# Mutating a nanobody against a DUF4265 protein

The target is a DUF4265 domain-containing protein from Caldilineae.

Target sequence: MSANAPENVHFKLTDDLWEAMAPLEGAAVTSLVIWDSSLVDESLEGPITDETRVYVDFELYLEDHILLELYGAAVLPDENSEALVGLDAIGEALSALAAEGAVIQEICADQEEGMVLVLTSESGASLFVAVTAWLQTTWDTLPEDEL

Starting nanobody, numbered sequentially along the chain: QVQLVESGGGLVQAGDSLRLSCAASGRTFSGNYMGWFRQALGKEREFVAVINLSSGDTYYTDSVKGRFTISRDNAKNTVYLQMNSLKPEDTAVYYCARNNGWVITPDGPRPIFGYWGQGTQVTVSS

This is the structural model for those sequences.
């Protein structure tokens, strides 16, 4: 993922856009990649640690070759909780979800019309992904196939 | 921005040792893995060794196990590759790398290396 978000990303989940995206509810997450966030790197000065990171960029590889690129995303363990802090916490939570088969349970808007994805596993565990910007595109190869 | 600078390459004879260094500068946080890759003339770049900067855990490709050691000095933001018992087959440009991404797997995140140095030549004559 590049250091800057593409110019044609979405910032607000309008009714029309939600209607176009609603068919993704129930989609299986085939693979998941996180990156250093391109939207927040410019605000950091001085030493940064893994323990202070809140925002990451996502690539959600969905069935039917659909790719969701999420920018400046925070991961919440509960709808009303604080976001997870640190790459260890974020990575462990996402790996635990992936180990049981993750799906997009819901796509909704927060109070500022930002997109929130609710990811769930077969056991019923959920993570909330609050997204600053996003883009839907396609994938040809999975990240595991490329190493 | 992260910059990686390798040093310590050179021309040596089979059986010799070399120590490569990679100094990281810029932001101190970008990823929790650093490693070494190499590319011989006409071949694809291949993994050599990686270290988890937090845990100190190390991983090596089979052809270098027992001969190469990766280590870190977190105070200097530097990783090293100690290369012993060098063989002509080790001749390559050696690149330092640091991750900027993670593939999420059921067994935990695995690094994706997006920051690369310019490389240092290691030549081992027979």
């Amino acid at each position: 993922m590049s250091a800057n978000a593409p110019e044609n990303v979405h910032f607000k989940l309008t009714d029309d856009l939600w209607e176009a995206m609603a068919p993704l509810e129930g989609a299986a997450v085939t693979s998941l990649v996180i990156w250093d966030s391109s939207l927040v790197d410019e605000s950091l000065e001085g030493p940064i640690t893994d323990e202070t990171r809140v925002y990451v960029d996502f690539e959600l590889y969905l069935e039917d070759h659909i790719l969701l690129e999420l920018y400046g995303a925070a991961v919440l363990p509960d709808e009303n909780s604080e976001a997870l802090v640190g790459l260890d916490a974020i990575g462990e939570a996402l790996s635990a979800l992936a180990a049981e088969g993750a799906v997009i349970q819901e796509i909704c808007a927060d109070q500022e019309e930002g997109m929130v994805l609710v990811l769930t596993s077969e056991s019923g565990a959920s993570l909330f992904v609050a997204v600053t910007a996003w883009l839907q595109t396609t994938w040809d190869t999975l990240p595991e196939d490329e190493l | 921005q992260v910059q990686l600078v390798e040093s310590g390459g050179g021309l040596v004879q089979a059986g010799d040792s070399l120590r490569l260094s990679c100094a990281a500068s810029g932001r101190t946080f970008s990823g929790n893995y650093m490693g070494w890759f190499r590319q011989a003339l006409g071949k694809e770049r291949e993994f050599v060794a990686v270290i988890n900067l937090s845990s100190g855990d190390t991983y090596y490709t089979d052809s270098v196990k027992g001969r190469f050691t990766i280590s870190r000095d977190n105070a200097k933001n530097t990783v090293y590759l100690q290369m012993n018992s060098l063989k002509p087959e080790d001749t390559a440009v050696y690149y330092c790398a640091r991750n900027n991404g993670w593939v999420i797997t059921p067994d935990g995140p695995r690094p994706i290396f997006g920051y690369w140095g310019q490389g240092t030549q290691v030549t081992v004559s027979s």

All structures, and whether each mutation helps or hurts binding, are computed predictions that no experiment has checked.

## CDR3 along the target's strand and helix

What does I112->W do in the nanobody's CDR3 loop? It is predicted to destabilize the complex greatly, so the starting design stays the parent, the best design so far on which each candidate is built. I112 rests against target W35. Tryptophan keeps that contact and reaches target L147, as does binder V103. These gains don't explain the result, though the large ring may be hard to accommodate.

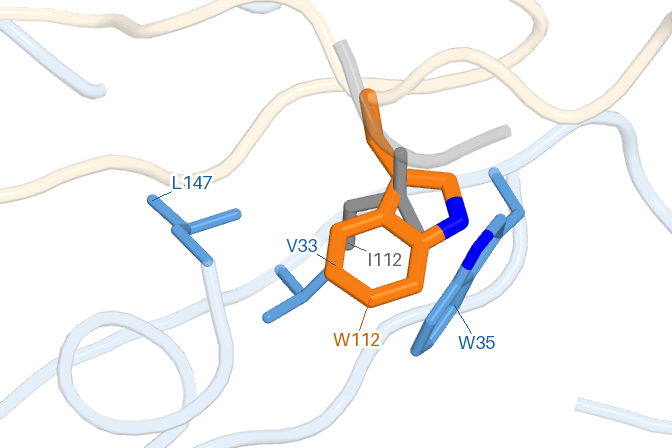
I112->W near target V33, W35 and L147, with the old side chain in gray, the new one in orange and target residues in blue. Only one of the repeated predictions is pictured each time, with dashes for its possible hydrogen bonds; the text counts only contacts that most of the models share.

How does I104->A, also in CDR3, fare? The prediction is a much less stable complex. Alanine keeps the backbone hydrogen bond with target L32 and still touches L94 and S95, but no longer reaches I34. Binder S30 also loses its hydrogen bond to target D36. Isoleucine probably fills a hydrophobic space between strand and helix that a methyl group cannot.

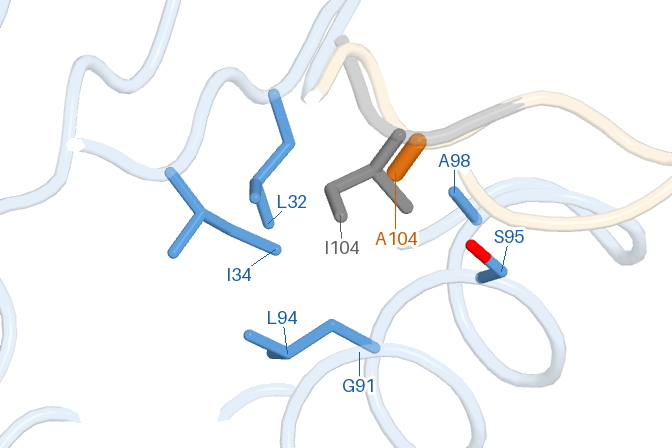
I104->A among target L32, I34, L94 and S95.

What about V103->R, one position earlier? This mutation is predicted to stabilize the complex, and the candidate becomes the parent. Valine touches target E144, whereas arginine lies against V33 and P143 and forms a salt bridge with D145. A polar side chain plausibly suits this acidic tail. The pose also shifts, bringing binder N32, F47 and R110 into contact with target D50, L147 and D145, respectively.

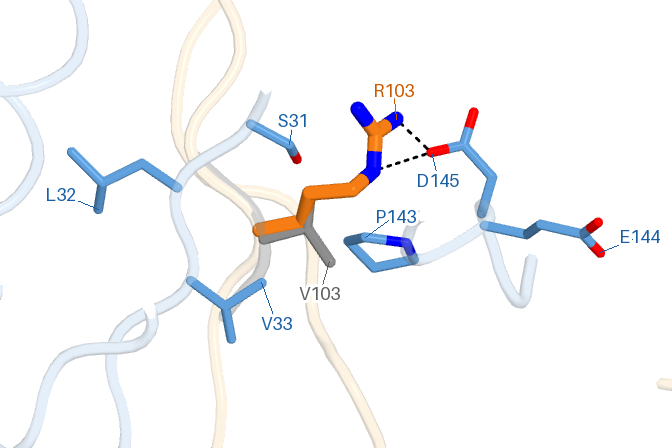
V103->R beside target V33, P143, E144 and D145.

What happens with P106->T, further along CDR3? It is expected to destabilize the complex severely and is dropped. Proline sits against A99 in the target's helix, while threonine only grazes A98 and A99. Binder N32 loses its hydrogen bond to target D50, and binder W102 its contact with target W35. Proline's rigid ring may help hold the loop in shape.

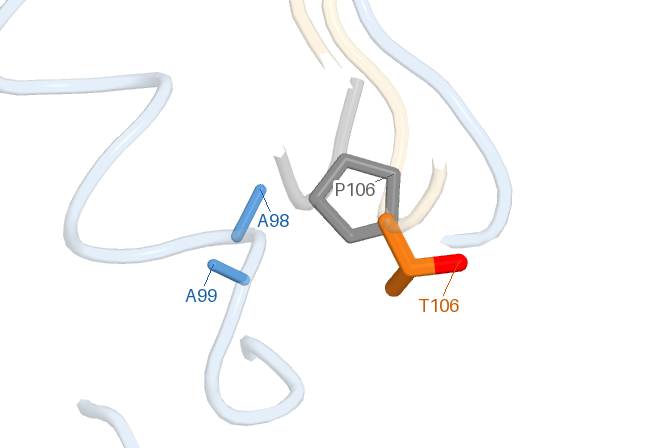
P106->T near target A98 and A99, with the old binder superimposed on the new pose.

## Around target W35 and the acidic tail

How does the pair N32->S + I112->L, in CDR1 and CDR3, perform? Together they are predicted to stabilize the complex, and both carry forward. Serine gives up the hydrogen bond to target D50 and finds no steady partner. Leucine touches target V33, W35 and E146, just as isoleucine does in the parent. Binder F37 gains contact with target E146, while binder R110 loses a salt bridge to target D145. The contacts offer no clear explanation, and neither mutation can take the credit alone.

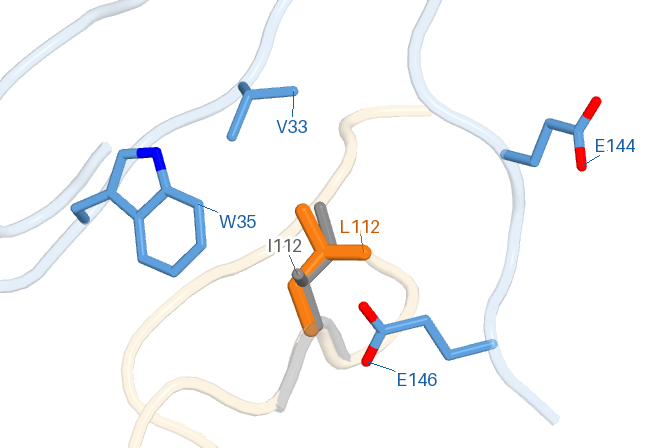
I112->L among target V33, W35, E144 and E146.

What follows from G101->D in CDR3? A large destabilization is predicted, so the parent stands. Glycine skims target I34 and W35, and aspartate makes fuller contact with V33 and W35. Next door, however, binder N100 loses its contact with target W35 and its backbone hydrogen bond with D36. A charged group against this hydrophobic surface may disturb the pairing of the two backbones.

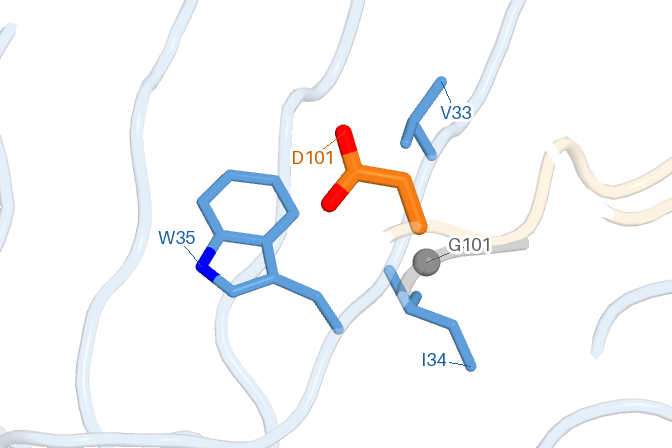
G101->D alongside target V33, I34 and W35.

Does F113->L, late in CDR3, change things? It is predicted to destabilize the complex strongly. Leucine retains the backbone hydrogen bond to target E146 and the contact with L147, but no longer nestles against E146. Nearby contacts rearrange: binder Y33 and F37 meet target L147, while binder V50 leaves it. The aromatic ring may be what seats the target's tail against the nanobody.

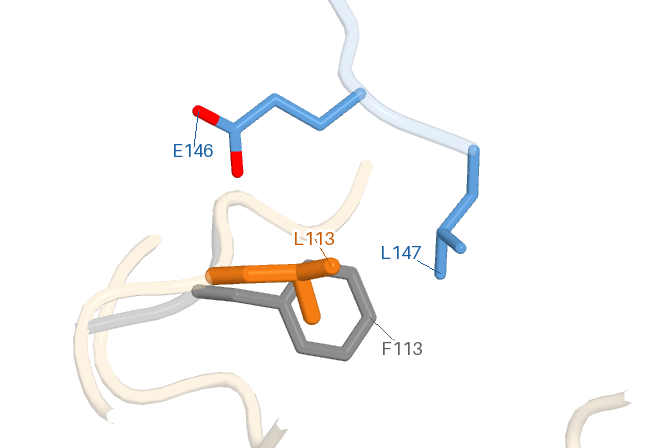
F113->L next to target E146 and L147.

## CDR1 and the length of CDR3

Where does S30->N + G108->R, spanning CDR1 and CDR3, lead? The modelled complex is far less stable, and neither mutation is kept. S30 hydrogen-bonds to target D36, while asparagine merely brushes D50. Position 108 has only marginal contact with target S95, before and after. Binder R27 also ends up near target R53, a like charge. The lost bond and the repulsion could both contribute, but this candidate cannot separate the mutations.

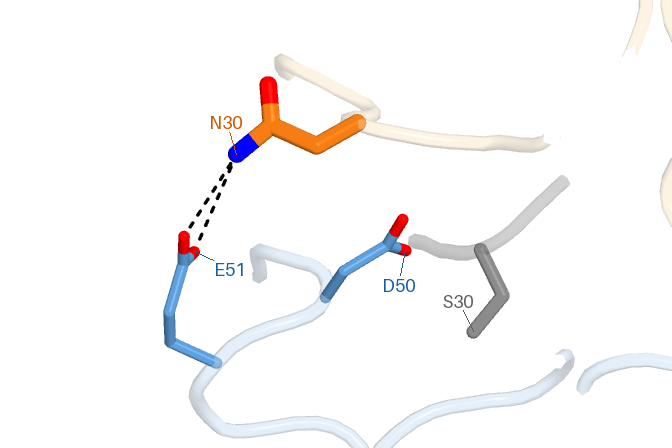
S30->N near target D50 and E51, with the old binder overlaid on the new pose.

And G101->R + F113->L, both in CDR3? This pair is predicted to destabilize the complex greatly. Arginine reaches beyond glycine to lie against target V33 and W35 and form a salt bridge with E59, while leucine loses contact with L147. Binder S30 and N100 lose their respective contacts with target D36 and W35. Since F113->L is already very costly alone, we learn only that the arginine does not rescue it.

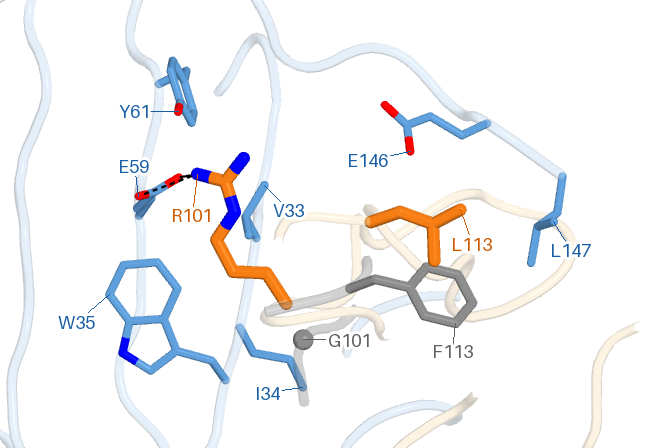
G101->R + F113->L with target V33, W35, E59, E146 and L147.

What does G108->R do by itself? It is computed to destabilize the complex, though less than when paired with S30->N, suggesting that the CDR1 mutation adds its own cost. Like glycine, arginine hardly meets target S95. Binder P109 moves from target G91 to S95, and binder R103 and R110 gain polar contacts with the tail. These changes don't readily explain the loss; the loop may need glycine's backbone freedom.

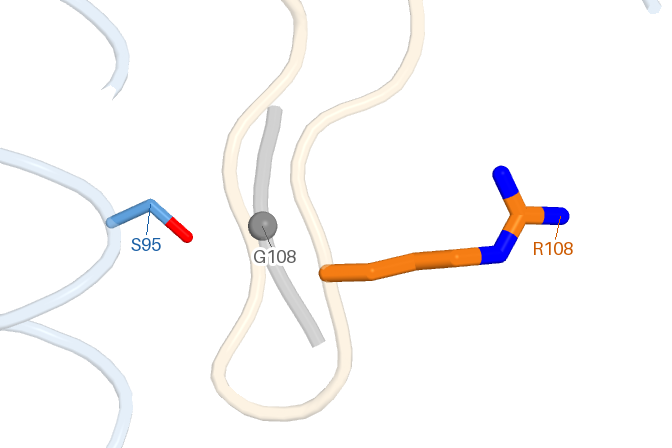
G108->R beside target S95, with the old binder superimposed on the new pose.

## Between the target's strand and helix

How does the interface respond to I104->T? The prediction is a sharp loss of stability, and isoleucine stays. Threonine keeps the backbone pairing with target L32 and adds a hydrogen bond to that residue's backbone, but trades contact with L94 for A98. Binder L112 and F113 also lose interactions with target E146. Together with the alanine result, this suggests that hydrophobic bulk matters more here than an extra hydrogen bond.

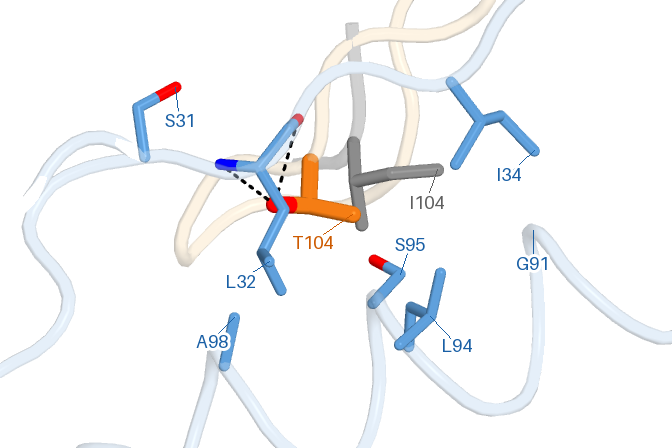
I104->T among target L32, I34, L94, S95 and A98.

What comes of exchanging CDR3 aromatics with W102->Y? Tyrosine is predicted to stabilize the complex and joins the parent. It preserves tryptophan's backbone hydrogen bond with target I34 and its contacts with I34 and L87, while adding a hydrogen bond to D88. A ring tipped with a hydroxyl seems well matched to a hydrophobic patch with an acidic rim. Elsewhere, binder R27 gains contact with target L44, and binder F37 leaves target E146.

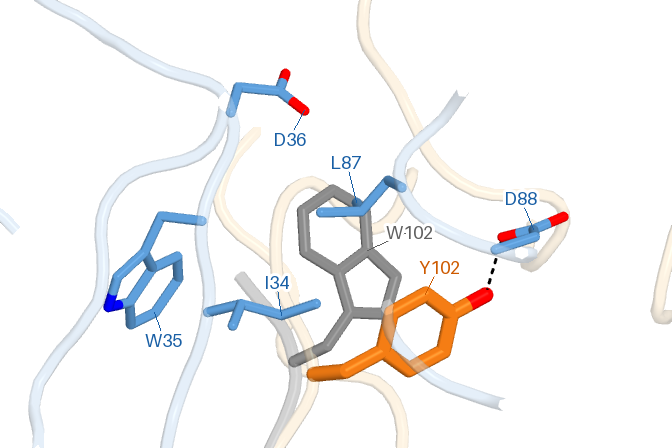
W102->Y beside target I34, L87 and D88.

## CDR1 and the target's loops

What is the effect of R27->H + P111->R, in CDR1 and CDR3? The combination is expected to destabilize the complex heavily and is set aside. R27 lies along target L44 and I48, whereas histidine only grazes R53. P111 rests on target L147, whereas arginine scarcely reaches E146. Both positions give up hydrophobic partners, so either or both could be responsible.

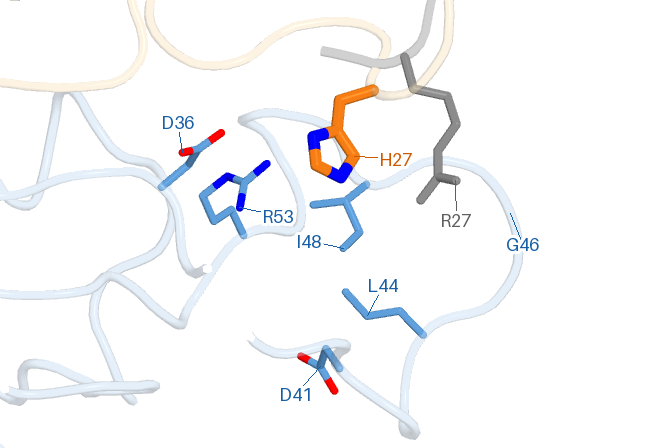
R27->H near target L44, I48 and R53.

Does S32->P in CDR1 make a difference? Predicted stability is essentially unchanged, and serine stays. In the current parent, S32 hydrogen-bonds to target D88, which proline only brushes. Binder R27 also loses contact with target L44. Either these interactions contribute little, or proline compensates in a way the contacts don't show.

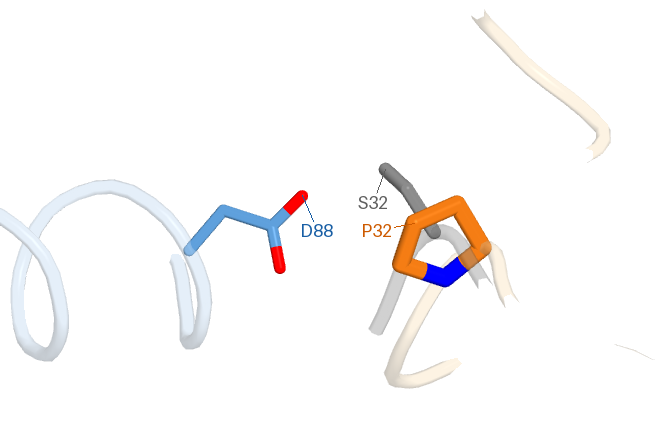
S32->P next to target D88.

## CDR3 at the tail and the strand's end

What happens on restoring valine with R103->V? The reversal is predicted to destabilize the complex, so arginine remains. Valine still touches target P143 and E144, but loses V33 and the salt bridge with D145. Binder F47 and R110 also let go of the tail, and binder P106 leaves target A98. This agrees with the earlier gain from arginine and suggests that engaging D145 helps position the tail.

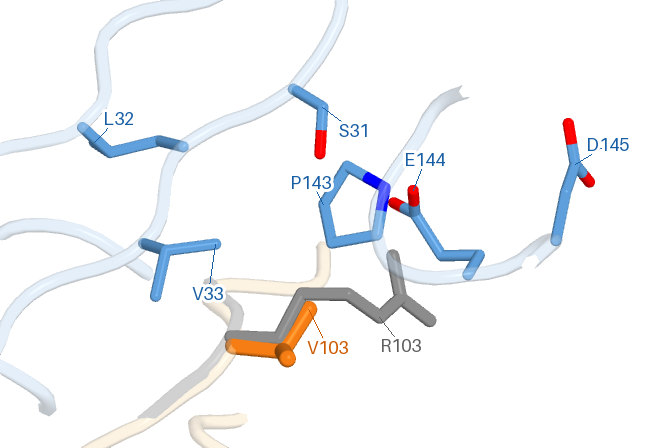
R103->V beside target V33, P143, E144 and D145.

How does N100->I in CDR3 turn out? It brings a large predicted destabilization. Isoleucine keeps the contact with target W35 and the backbone hydrogen bond with D36, and now also presses against D36, while binder R27 loses target L44. That hardly accounts for so large an effect. A branched, nonpolar side chain may fit poorly beside the aspartate.

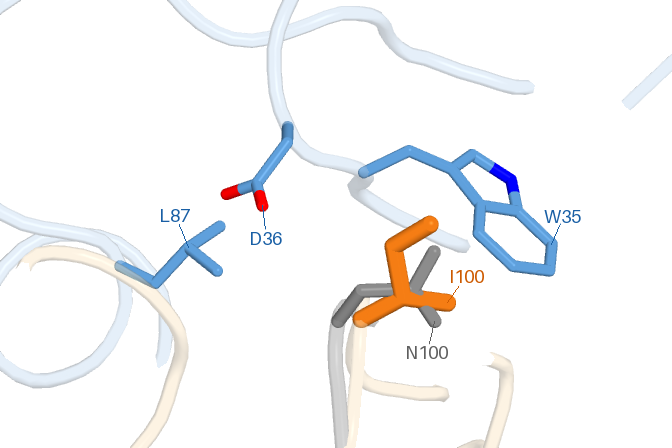
N100->I near target W35, D36 and L87.

What about introducing a charge with F113->K? Lysine is predicted to destabilize the complex greatly. Phenylalanine lies against target L147 and hydrogen-bonds through its backbone to E146, but this candidate cannot be placed reliably on the target, so its contacts are unknown. With leucine also faring badly, loss of the aromatic ring is a plausible common cause.

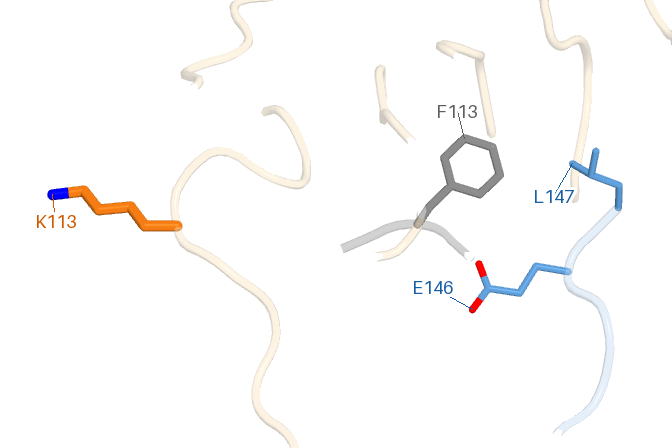
F113->K near target E146 and L147, with the candidate overlaid on the parent's pose.

How does R103->N compare with the parent? The modelled complex is about equally stable, and arginine is retained. Asparagine keeps contact with target P143, loses V33 and E144, and replaces the salt bridge to D145 with a hydrogen bond. Since valine falls short and asparagine does not, a polar link to D145 appears to matter more than positive charge.

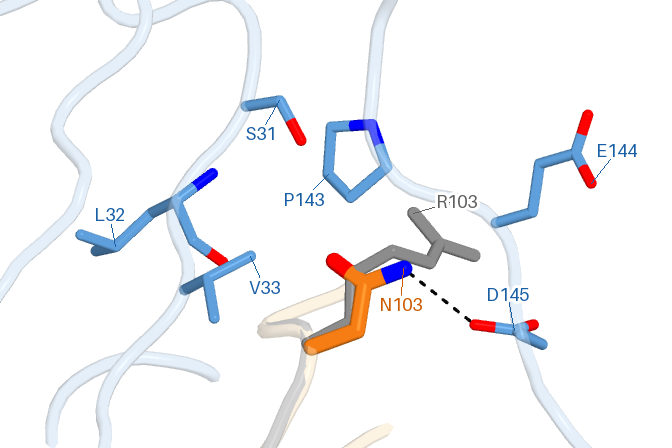
R103->N beside target V33, P143, E144 and D145.

## The whole interface

The best design carries N32->S + W102->Y + V103->R + I112->L. It is predicted to form a far more stable complex than the starting nanobody, and its interface is modelled with confidence.

Final sequence: QVQLVESGGGLVQAGDSLRLSCAASGRTFSGSYMGWFRQALGKEREFVAVINLSSGDTYYTDSVKGRFTISRDNAKNTVYLQMNSLKPEDTAVYYCARNNGYRITPDGPRPLFGYWGQGTQVTVSS

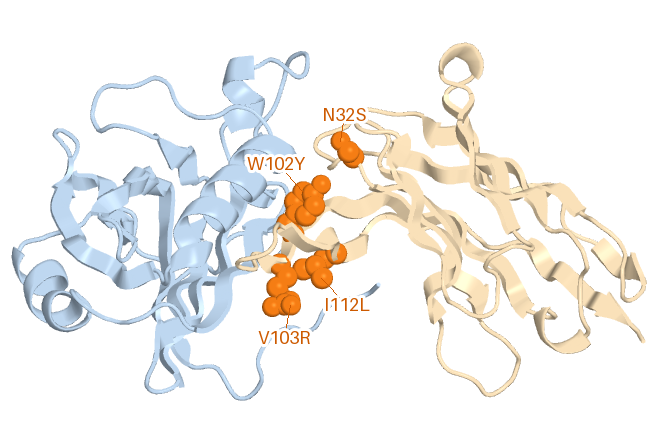
The final complex, with the target in pale blue, the binder in pale orange and side chains that differ from the start as orange spheres.

The predictions favor a CDR3 that runs along the target's strand, with binder positions 100, 102 and 104 making backbone hydrogen bonds to target D36, I34 and L32. They prefer asparagine to isoleucine at 100, a tyrosine at 102 that can reach target D88, and a substantial hydrophobic side chain such as isoleucine at 104.

At the target's tail, they favor a polar partner for D145 at binder position 103, either arginine or asparagine, and phenylalanine at 113 against target L147. Leucine suits binder position 112, although its benefit is seen only together with N32->S. Position 32 accepts serine or proline about equally.

The predictions argue against replacing binder P106 with threonine or G108 with arginine, probably because these residues shape the loop. They also disfavor shrinking 104, removing the ring at 113, and placing aspartate at 101 or tryptophan at 112. On this target, a new contact seems most useful when it leaves the backbone pairing and the hydrophobic fit intact.